Student: One loop tyrosine of the target meets all three CDRs of the starting nanobody. The target is a bacterial recombinase zinc beta ribbon domain-containing protein.

Target: MILGKCPYCSDGNVEVRDKEVSGKKVKLYACSNAHWKTEDGELFELRDDASCEFRIWQNALGKYGKWLTYKEVRELLENETIEVELLSKKYGKKVYYKKFITLNPEYGVSVIWD

Starting nanobody: EVQLVESGGGLVQAGGSLRLSCAASGFTDDFYYWGWYRQAPGKQRVVVASIFIDGLINYANSVKGRFTISRDNAKNTVYLQMNSLKPEDTAVYYCARDDDGGDPPKISWGQGTQVTVSS

Predicted starting complex, target first:
């Protein structure tokens, strides 16, 4: 499944890959030119034949209770920035709040806090 | 704010090995980025090795095959195993960490540890 053009290389497309990380199934939204290798299923090193490193893990914002759908990633690729709901669990209370998130060449996606 | 403490630097002959450690304290949440930088005299601070929250690792080309980054989650510690050291690896090595994944990044830095490689 192709979600859009890669924002950081000239000829890549962002595609959906099914992965397993620490025994859990997770989707990876990655540039078609980006490929990783792993020996332990936990650490991933960019392969020598890769010409791009852009990716967004489905659970990239999992720390904030947010798992990214392929539809949200498509919107992010089109607009560079989208608004999402994030979760705070501090002090025993769930509080949802809206923040913009943006494309980032190293993190894949970053939160705009202010 | 997380506090970062580097250790393991020192003087070593070319061809030798060192293992750097960086322990994080004052913090219990996951990181987004944790890595090693170095700054040689008269040069800019540059990245050496990184681990991202998703388990991706990157190395500077000058250290690939010689340096290995790893972590111990139970000890909240990241390591840099440095093998086949060269005089050009001489620098202050800094631990760097970002816990919130923001734009711009909010990087916490250690105080640095000196690595000196003699010929």
């Amino acid at each position: 499944m192709i979600l859009g053009k890669c924002p950081y290389c000239s000829d890549g497309n962002v595609e959906v890959r099914d992965k397993e990380v620490s025994g859990k199934k997770v989707k990876l939204y990655a540039c078609s030119n980006a490929h990783w290798k792993t020996e332990d299923g936990e650490l991933f090193e960019l392969r020598d034949d890769a010409s791009c490193e852009f990716r967004i893990w489905q659970n990239a914002l999992g720390k904030y209770g947010k798992w990214l759908t392929y539809k949200e990633v498509r919107e992010l690729l089109e607009n560079e920035t989208i608004e999402v709901e994030l979760l705070s669990k501090k002090y025993g209370k769930k509080v949802y709040y809206k923040k913009f998130i943006t494309l980032n060449p190293e993190y894949g996606v970053s939160v705009i806090w202010d | 704010e997380v506090q970062l403490v580097e250790s393991g630097g020192g003087l070593v002959q070319a061809g030798g090995s060192l293992r750097l450690s960086c322990a994080a304290s004052g913090f219990t949440d996951d990181f987004y980025y944790w890595g090693w930088y170095r700054q040689a005299p008269g040069k800019q601070r540059v990245v050496v090795a990184s681990i991202f929250i998703d388990g991706l690792i990157n190395y500077a080309n000058s250290v690939k095959g010689r340096f290995t980054i790893s972590r111990d989650n139970a000890k909240n510690t990241v390591y840099l195993q440095m093998n086949s050291l060269k005089p050009e690896d001489t620098a202050v090595y800094y631990c760097a960490r970002d816990d919130d994944g923001g734009d711009p990044p909010k990087i916490s830095w250690g105080q640095g540890t000196q690595v000196t490689v003699s010929s």

Tutor: That is target Tyr107, numbering each chain sequentially rather than by antibody convention. Every structure and binding outcome here is computed, not measured.

Student: What is expected of the binder mutant D29V, D98M, P105V?

Tutor: Likely impaired binding, so the start remains our working design. Binder Asp29 rests against target Lys63, Asp98 hydrogen-bonds to target Tyr107, and Pro105 grazes that ring. The mutant has no reliable pose. Losing the hydrogen bond may matter, but no substitution is isolated.

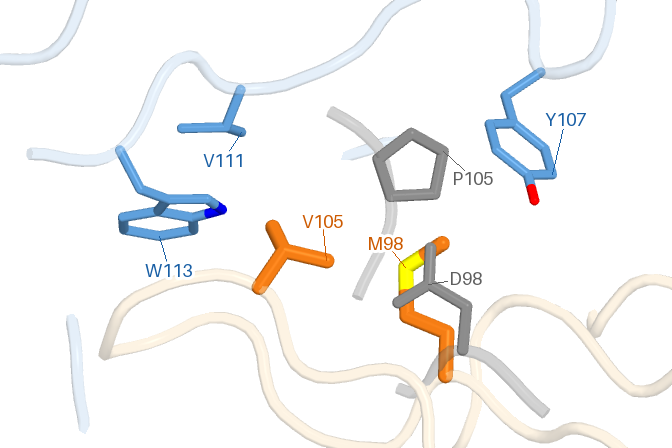
D98M and P105V near target Tyr107, Val111 and Trp113, with old side chains gray, new ones orange and target residues blue. In every panel, a dashed line is a polar contact in that particular model; the text follows the consensus of the predictions, so the two can differ.

Student: Does I53F help or harm?

Tutor: It is predicted to help, and joins the working design. In CDR2, Ile53 makes no steady contact, whereas phenylalanine reaches target Trp57 and Ala60, plausibly covering more nonpolar surface. Binder Tyr32 also gains contact with target Tyr107.

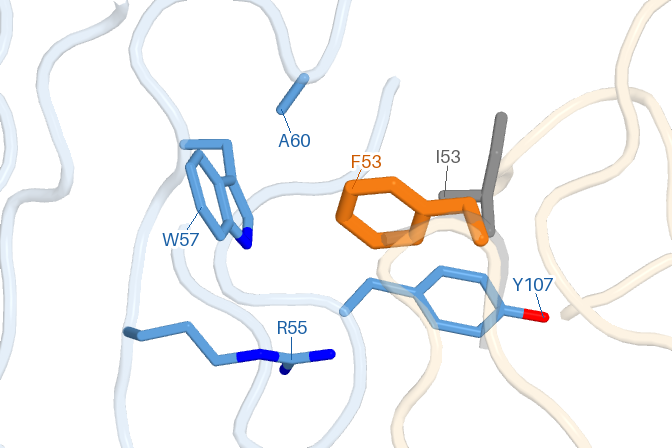
I53F beside target Arg55, Trp57, Ala60 and Tyr107.

Student: How does Y32P look?

Tutor: Very poor: predicted binding deteriorates sharply, with no dependable pose. CDR1's Tyr32 hydrogen-bonds to the target's Ala60 backbone and lies against its Tyr64 and Tyr107. Proline lacks the aromatic ring and hydroxyl, and may distort the loop.

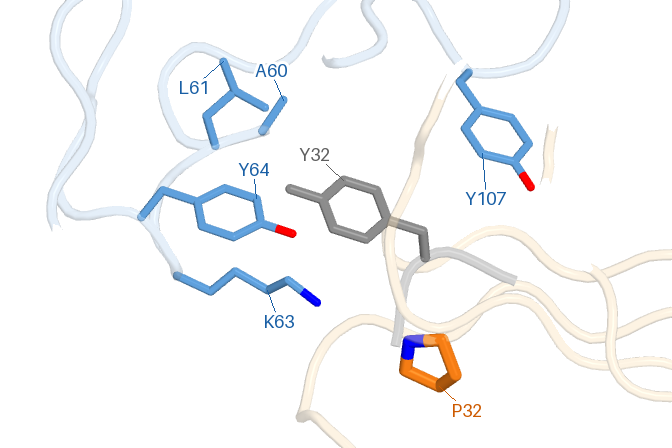
Y32P near target Ala60, Tyr64 and Tyr107.

Student: What happens with Y59E?

Tutor: Binding is expected to deteriorate greatly. Binder Tyr59 only brushes target Glu45, but a glutamate there could repel it. With the mutant's placement uncertain, that remains an inference.

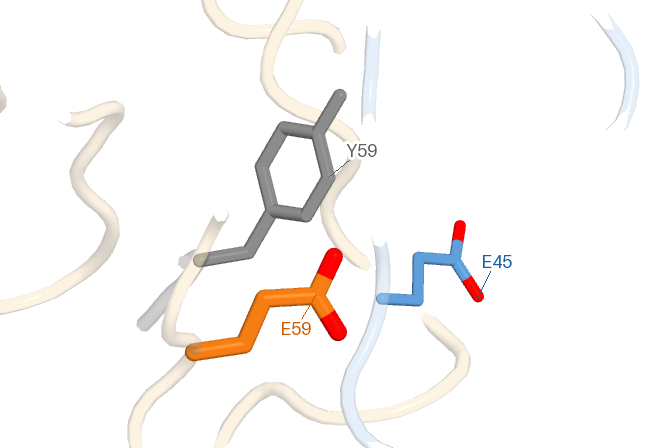
Y59E beside target Glu45.

Student: Your verdict on D30N, D98Q, G102K?

Tutor: A major predicted hindrance, with no convincing complex. Binder Asp30 makes a backbone hydrogen bond with target Lys63, Asp98 bonds to target Tyr107, and Gly102 skims the target's Ser110 and Val111. Altered charge or crowding could be responsible.

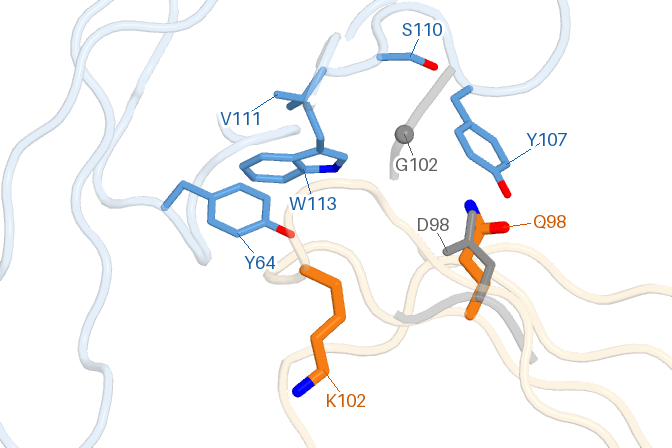
D98Q and G102K laid onto the earlier pose, near target Tyr107, Ser110 and Trp113.

Student: Evaluate the effect of F52W, D54W, G102Q on affinity.

Tutor: Predicted affinity increases, and all three carry forward. Binder Trp52 keeps the contacts with target Glu106 and Tyr107. Trp54 gives up a salt bridge to target Arg55 and a hydrogen bond to Trp57, but spreads across the target's Val21, Lys24, Val26, Trp57 and Asn59. Binder Gln102 settles against target Trp113. The added packing may outweigh those losses and some in CDR1.

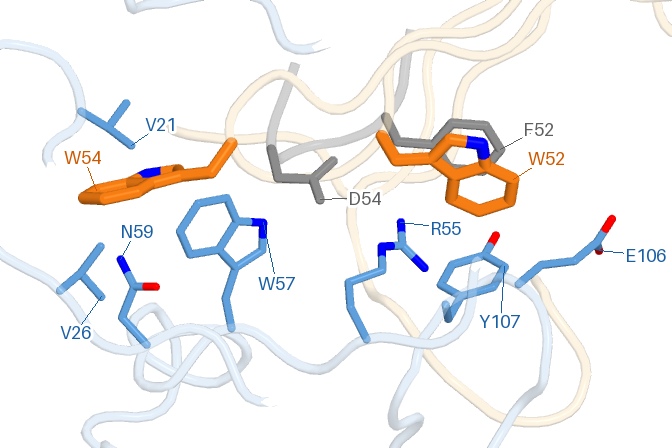
D54W and F52W among target Val21, Val26, Trp57 and Tyr107.

Student: What is expected of W52F, G101L, D103L?

Tutor: Likely much impaired binding, and the modelled placement is unreliable. Binder Trp52 contacts target Glu106 and Tyr107, while CDR3's Gly101 and Asp103 pair backbone to backbone with target Val111. The leucines might disturb that strand pairing.

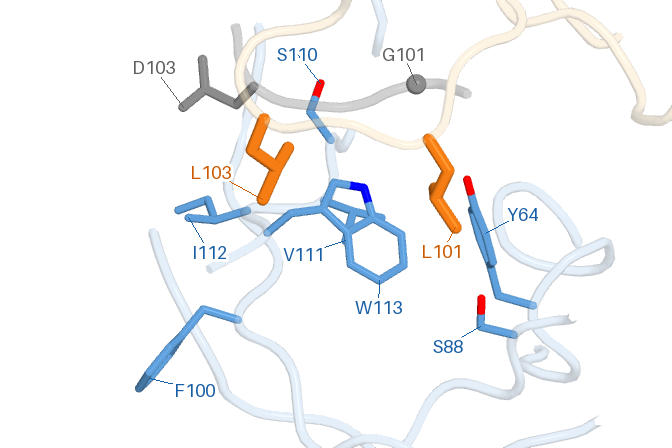
D103L and G101L laid onto the earlier pose, near target Ser110, Val111 and Trp113.

Student: Does W52F alone help or harm?

Tutor: Neither, really, by prediction, so Trp52 stays. Either ring lies against target Glu106 and Tyr107, and binder Tyr33 regains contact with the latter. That points to the leucines in the previous mutant.

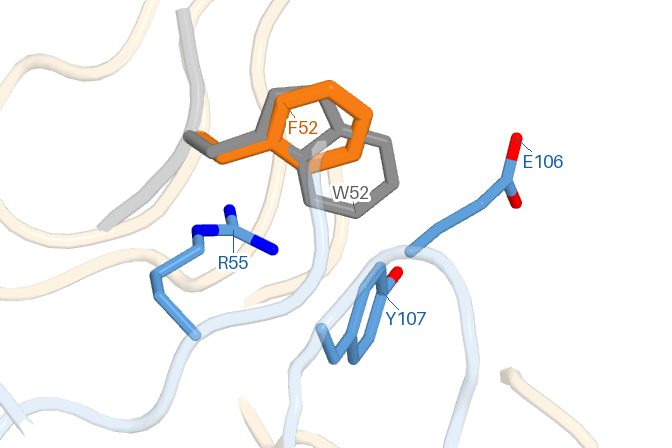
W52F beside target Arg55, Glu106 and Tyr107.

Student: How does W54D look?

Tutor: Very poor: computed binding falls steeply, leaving no trustworthy pose. Aspartate presumably cannot replace tryptophan's broad contact around target Val21, Val26 and Trp57. Yet earlier designs accommodate Asp54, so context seems to matter.

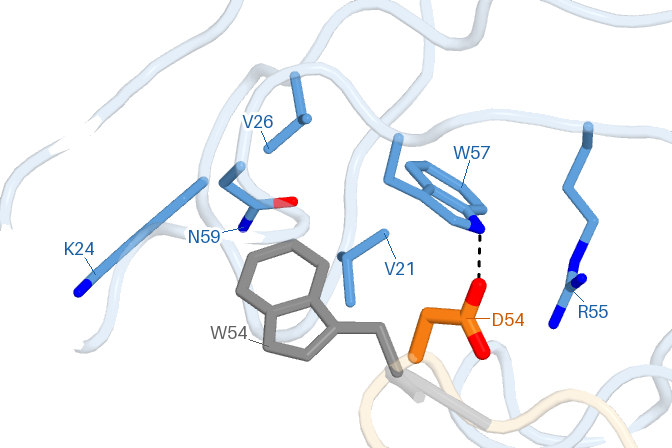
W54D near target Val21, Val26, Arg55 and Trp57.

Student: What happens with W52F, W54D, N58K?

Tutor: Predicted binding improves, making this the working design. Binder Asn58's hydrogen bond to target Glu53 gives way to lysine salt bridges with both Glu53 and Glu106. Binder Asp54 again bonds to target Arg55 and Trp57, and Phe52 keeps the ring contacts. Lysine plausibly suits this acidic patch, and Asp54 may prefer the smaller neighbour at 52, but these effects aren't separated.

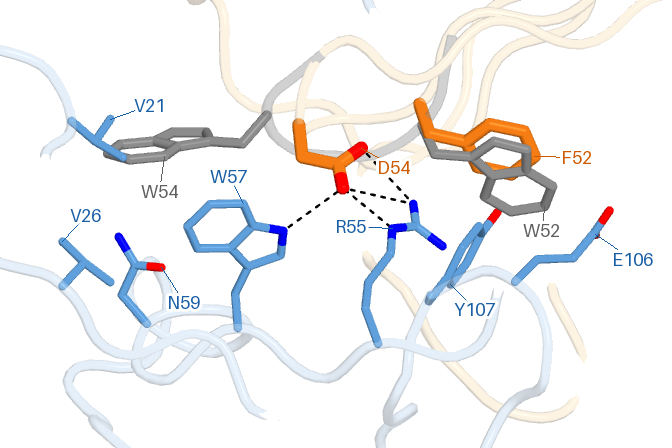
W54D and W52F among target Arg55, Trp57, Glu106 and Tyr107.

Student: Is D30N, Y32G, F52Y a help or a hindrance?

Tutor: A large predicted hindrance. Binder Gly32 loses the bond to target Ala60 and hardly reaches Tyr107. Asn30 loses a faint touch on target Lys63, while Tyr52 keeps phenylalanine's contacts. Binder Phe53 also leaves target Trp57 and Tyr107. Removing Tyr32 seems the likeliest cause.

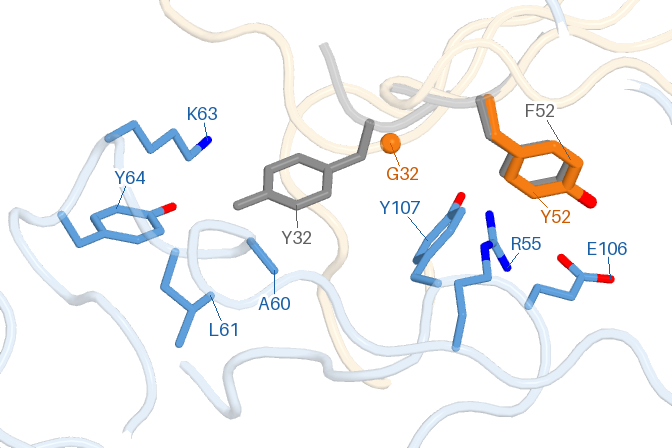
F52Y and Y32G near target Ala60, Lys63, Glu106 and Tyr107.

Student: How do Y32V, G55M, G101E affect affinity?

Tutor: Predicted affinity decreases greatly, and no clear pose emerges. Besides removing Tyr32's bond to target Ala60, this replaces binder glycines whose backbones pair with target Phe44 and Val111. Side chains might crowd those strands, though any of the three could be responsible.

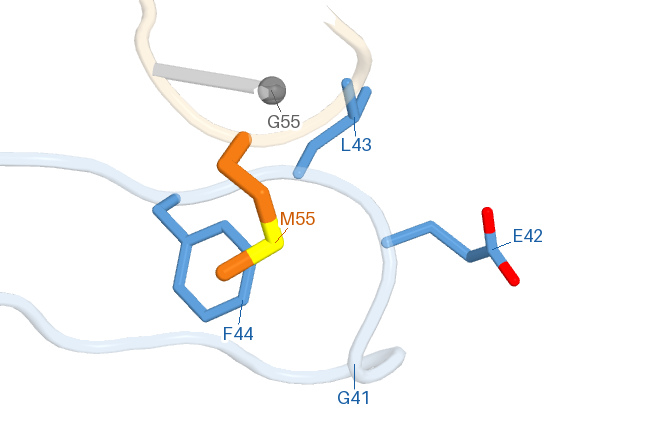
G55M laid onto the earlier pose, near target Glu42, Leu43 and Phe44.

Student: What is expected of Y32L, I57Y, K58Y?

Tutor: Likely severe impairment, without a credible modelled complex. Leucine cannot supply binder Tyr32's hydroxyl, nor tyrosine Lys58's charge, and either may matter. Binder Ile57 pairs with the target's Phe44 backbone and contacts its Glu45, where a larger ring might fit badly.

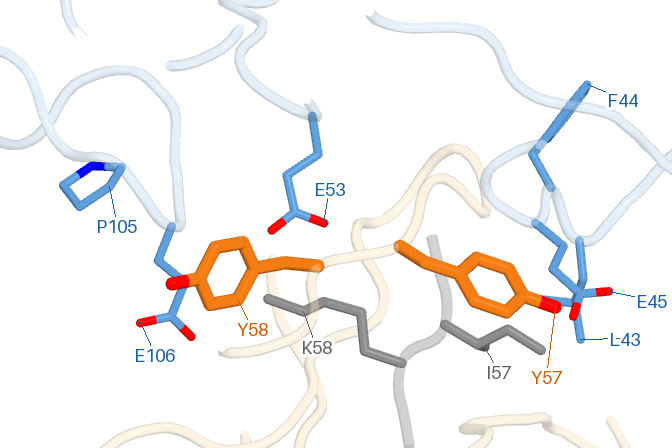
I57Y and K58Y near target Phe44, Glu45, Glu53 and Glu106.

Student: Plainly, does D30Y, G101M, D103I help or harm?

Tutor: It harms predicted binding. Binder Tyr30 leans more fully on target Lys63, Met101 adds contacts with target Ala60, Leu61, Tyr107 and Val109, and Ile103 trades target Thr102 and Ile112 for So-called strand residue Ser110. Backbone pairing survives, but binder Phe53, Leu56 and Lys58 each lose some packing, perhaps outweighing the gains.

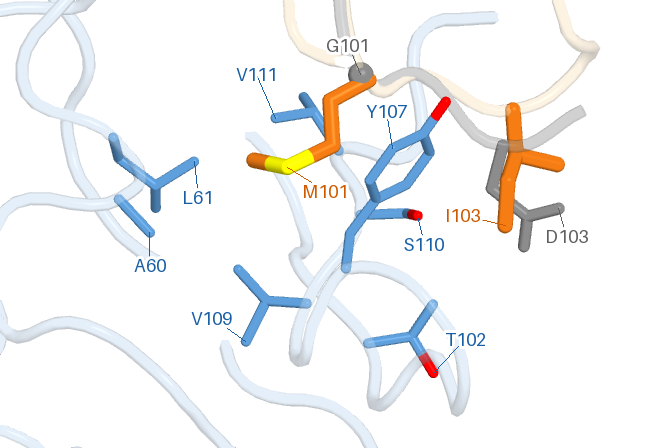
D103I and G101M among target Ala60, Leu61, Ser110 and Val111.

Student: How does I107Y look?

Tutor: Unremarkable, with predicted binding about unchanged, so it isn't kept. The binder's Ile107 has no stable contact, and its replacement only grazes the target's Tyr107. A salt bridge from binder Asp100 to target Lys63 disappears without evident cost.

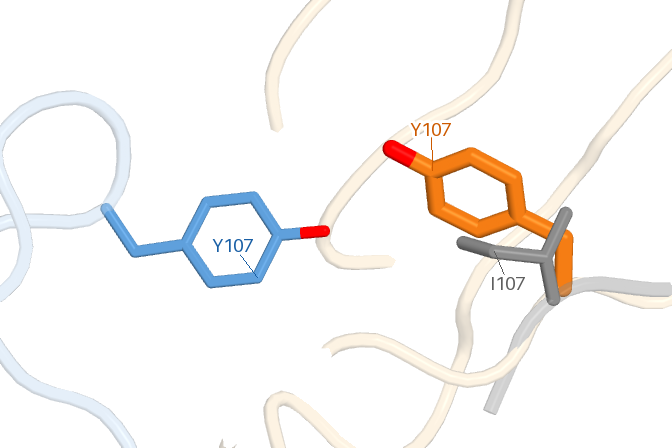
Binder I107Y beside target Tyr107.

Student: What happens with Y33W, I51F, D98F?

Tutor: Binding is expected to deteriorate badly, and the pose is unresolved. Binder Tyr33 and Asp98 both contact target Tyr107, while Ile51 just reaches target Leu43. Larger rings could overcrowd the site, and phenylalanine cannot make Asp98's hydrogen bond.

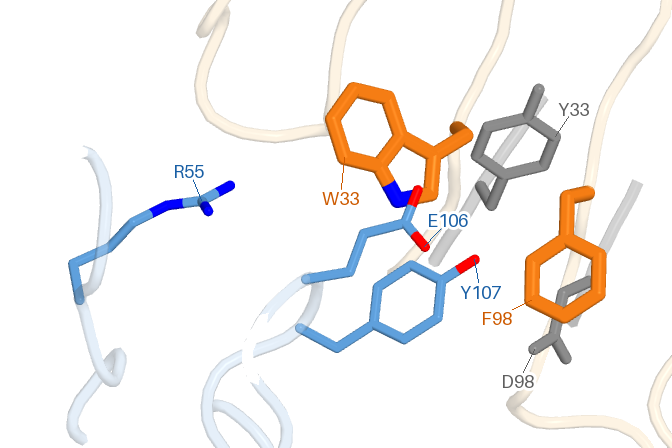
Y33W and D98F near target Arg55, Glu106 and Tyr107.

Student: Your verdict on Y32P, L56F, Q102G?

Tutor: A serious predicted hindrance. Binder Phe56 touches target Trp36, Phe44, Arg55 and Trp57, where leucine touches Glu45 and Arg55. However, binder Pro32 loses tyrosine's contacts and Gly102 retains little hold on target Trp113. Given its earlier effect alone, Y32P is the main suspect.

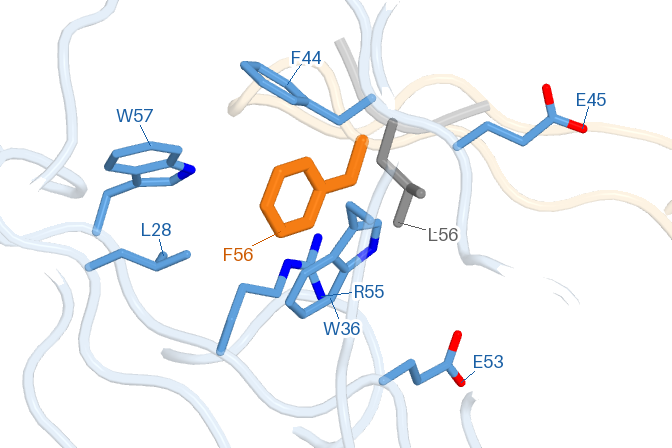
L56F among target Trp36, Phe44, Arg55 and Trp57.

Student: Which design comes out best overall?

Tutor: The one carrying I53F, N58K and G102Q, predicted to bind far better than the start, with a confidently modelled interface.

Its sequence: EVQLVESGGGLVQAGGSLRLSCAASGFTDDFYYWGWYRQAPGKQRVVVASIFFDGLIKYANSVKGRFTISRDNAKNTVYLQMNSLKPEDTAVYYCARDDDGQDPPKISWGQGTQVTVSS

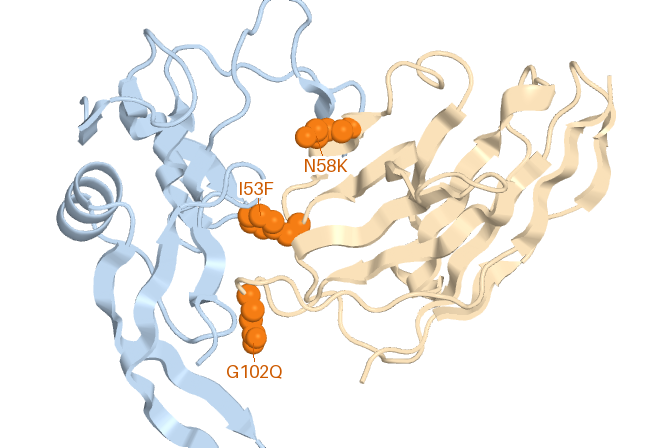
The final complex, target pale blue and binder pale orange, with side chains that differ from the start as orange spheres.

Student: So what does this target want from a binder?

Tutor: The predictions favor aromatic rings at binder positions 32, 33, 52 and 53 around target Tyr107, with Asp98 hydrogen-bonding to it. Phe53 helps on its own, every mutant replacing Tyr32 fares far worse, and position 52 accepts phenylalanine or tryptophan alongside Trp54.

They also favor complementary charges: binder Lys58 between target Glu53 and Glu106, and Asp54 against target Arg55, although tryptophan does much better at 54 when Trp52 is present. Binder Gly55 and Ile57 pair with the target's Phe44 backbone, Gly101 and Asp103 with its Val111, and Gln102 rests on its Trp113.

Avoid glutamate at binder position 59, and be wary of replacing Asp98 or enlarging Gly101, though those warnings rest on combined substitutions. Extra contacts in one loop may not pay if they loosen another.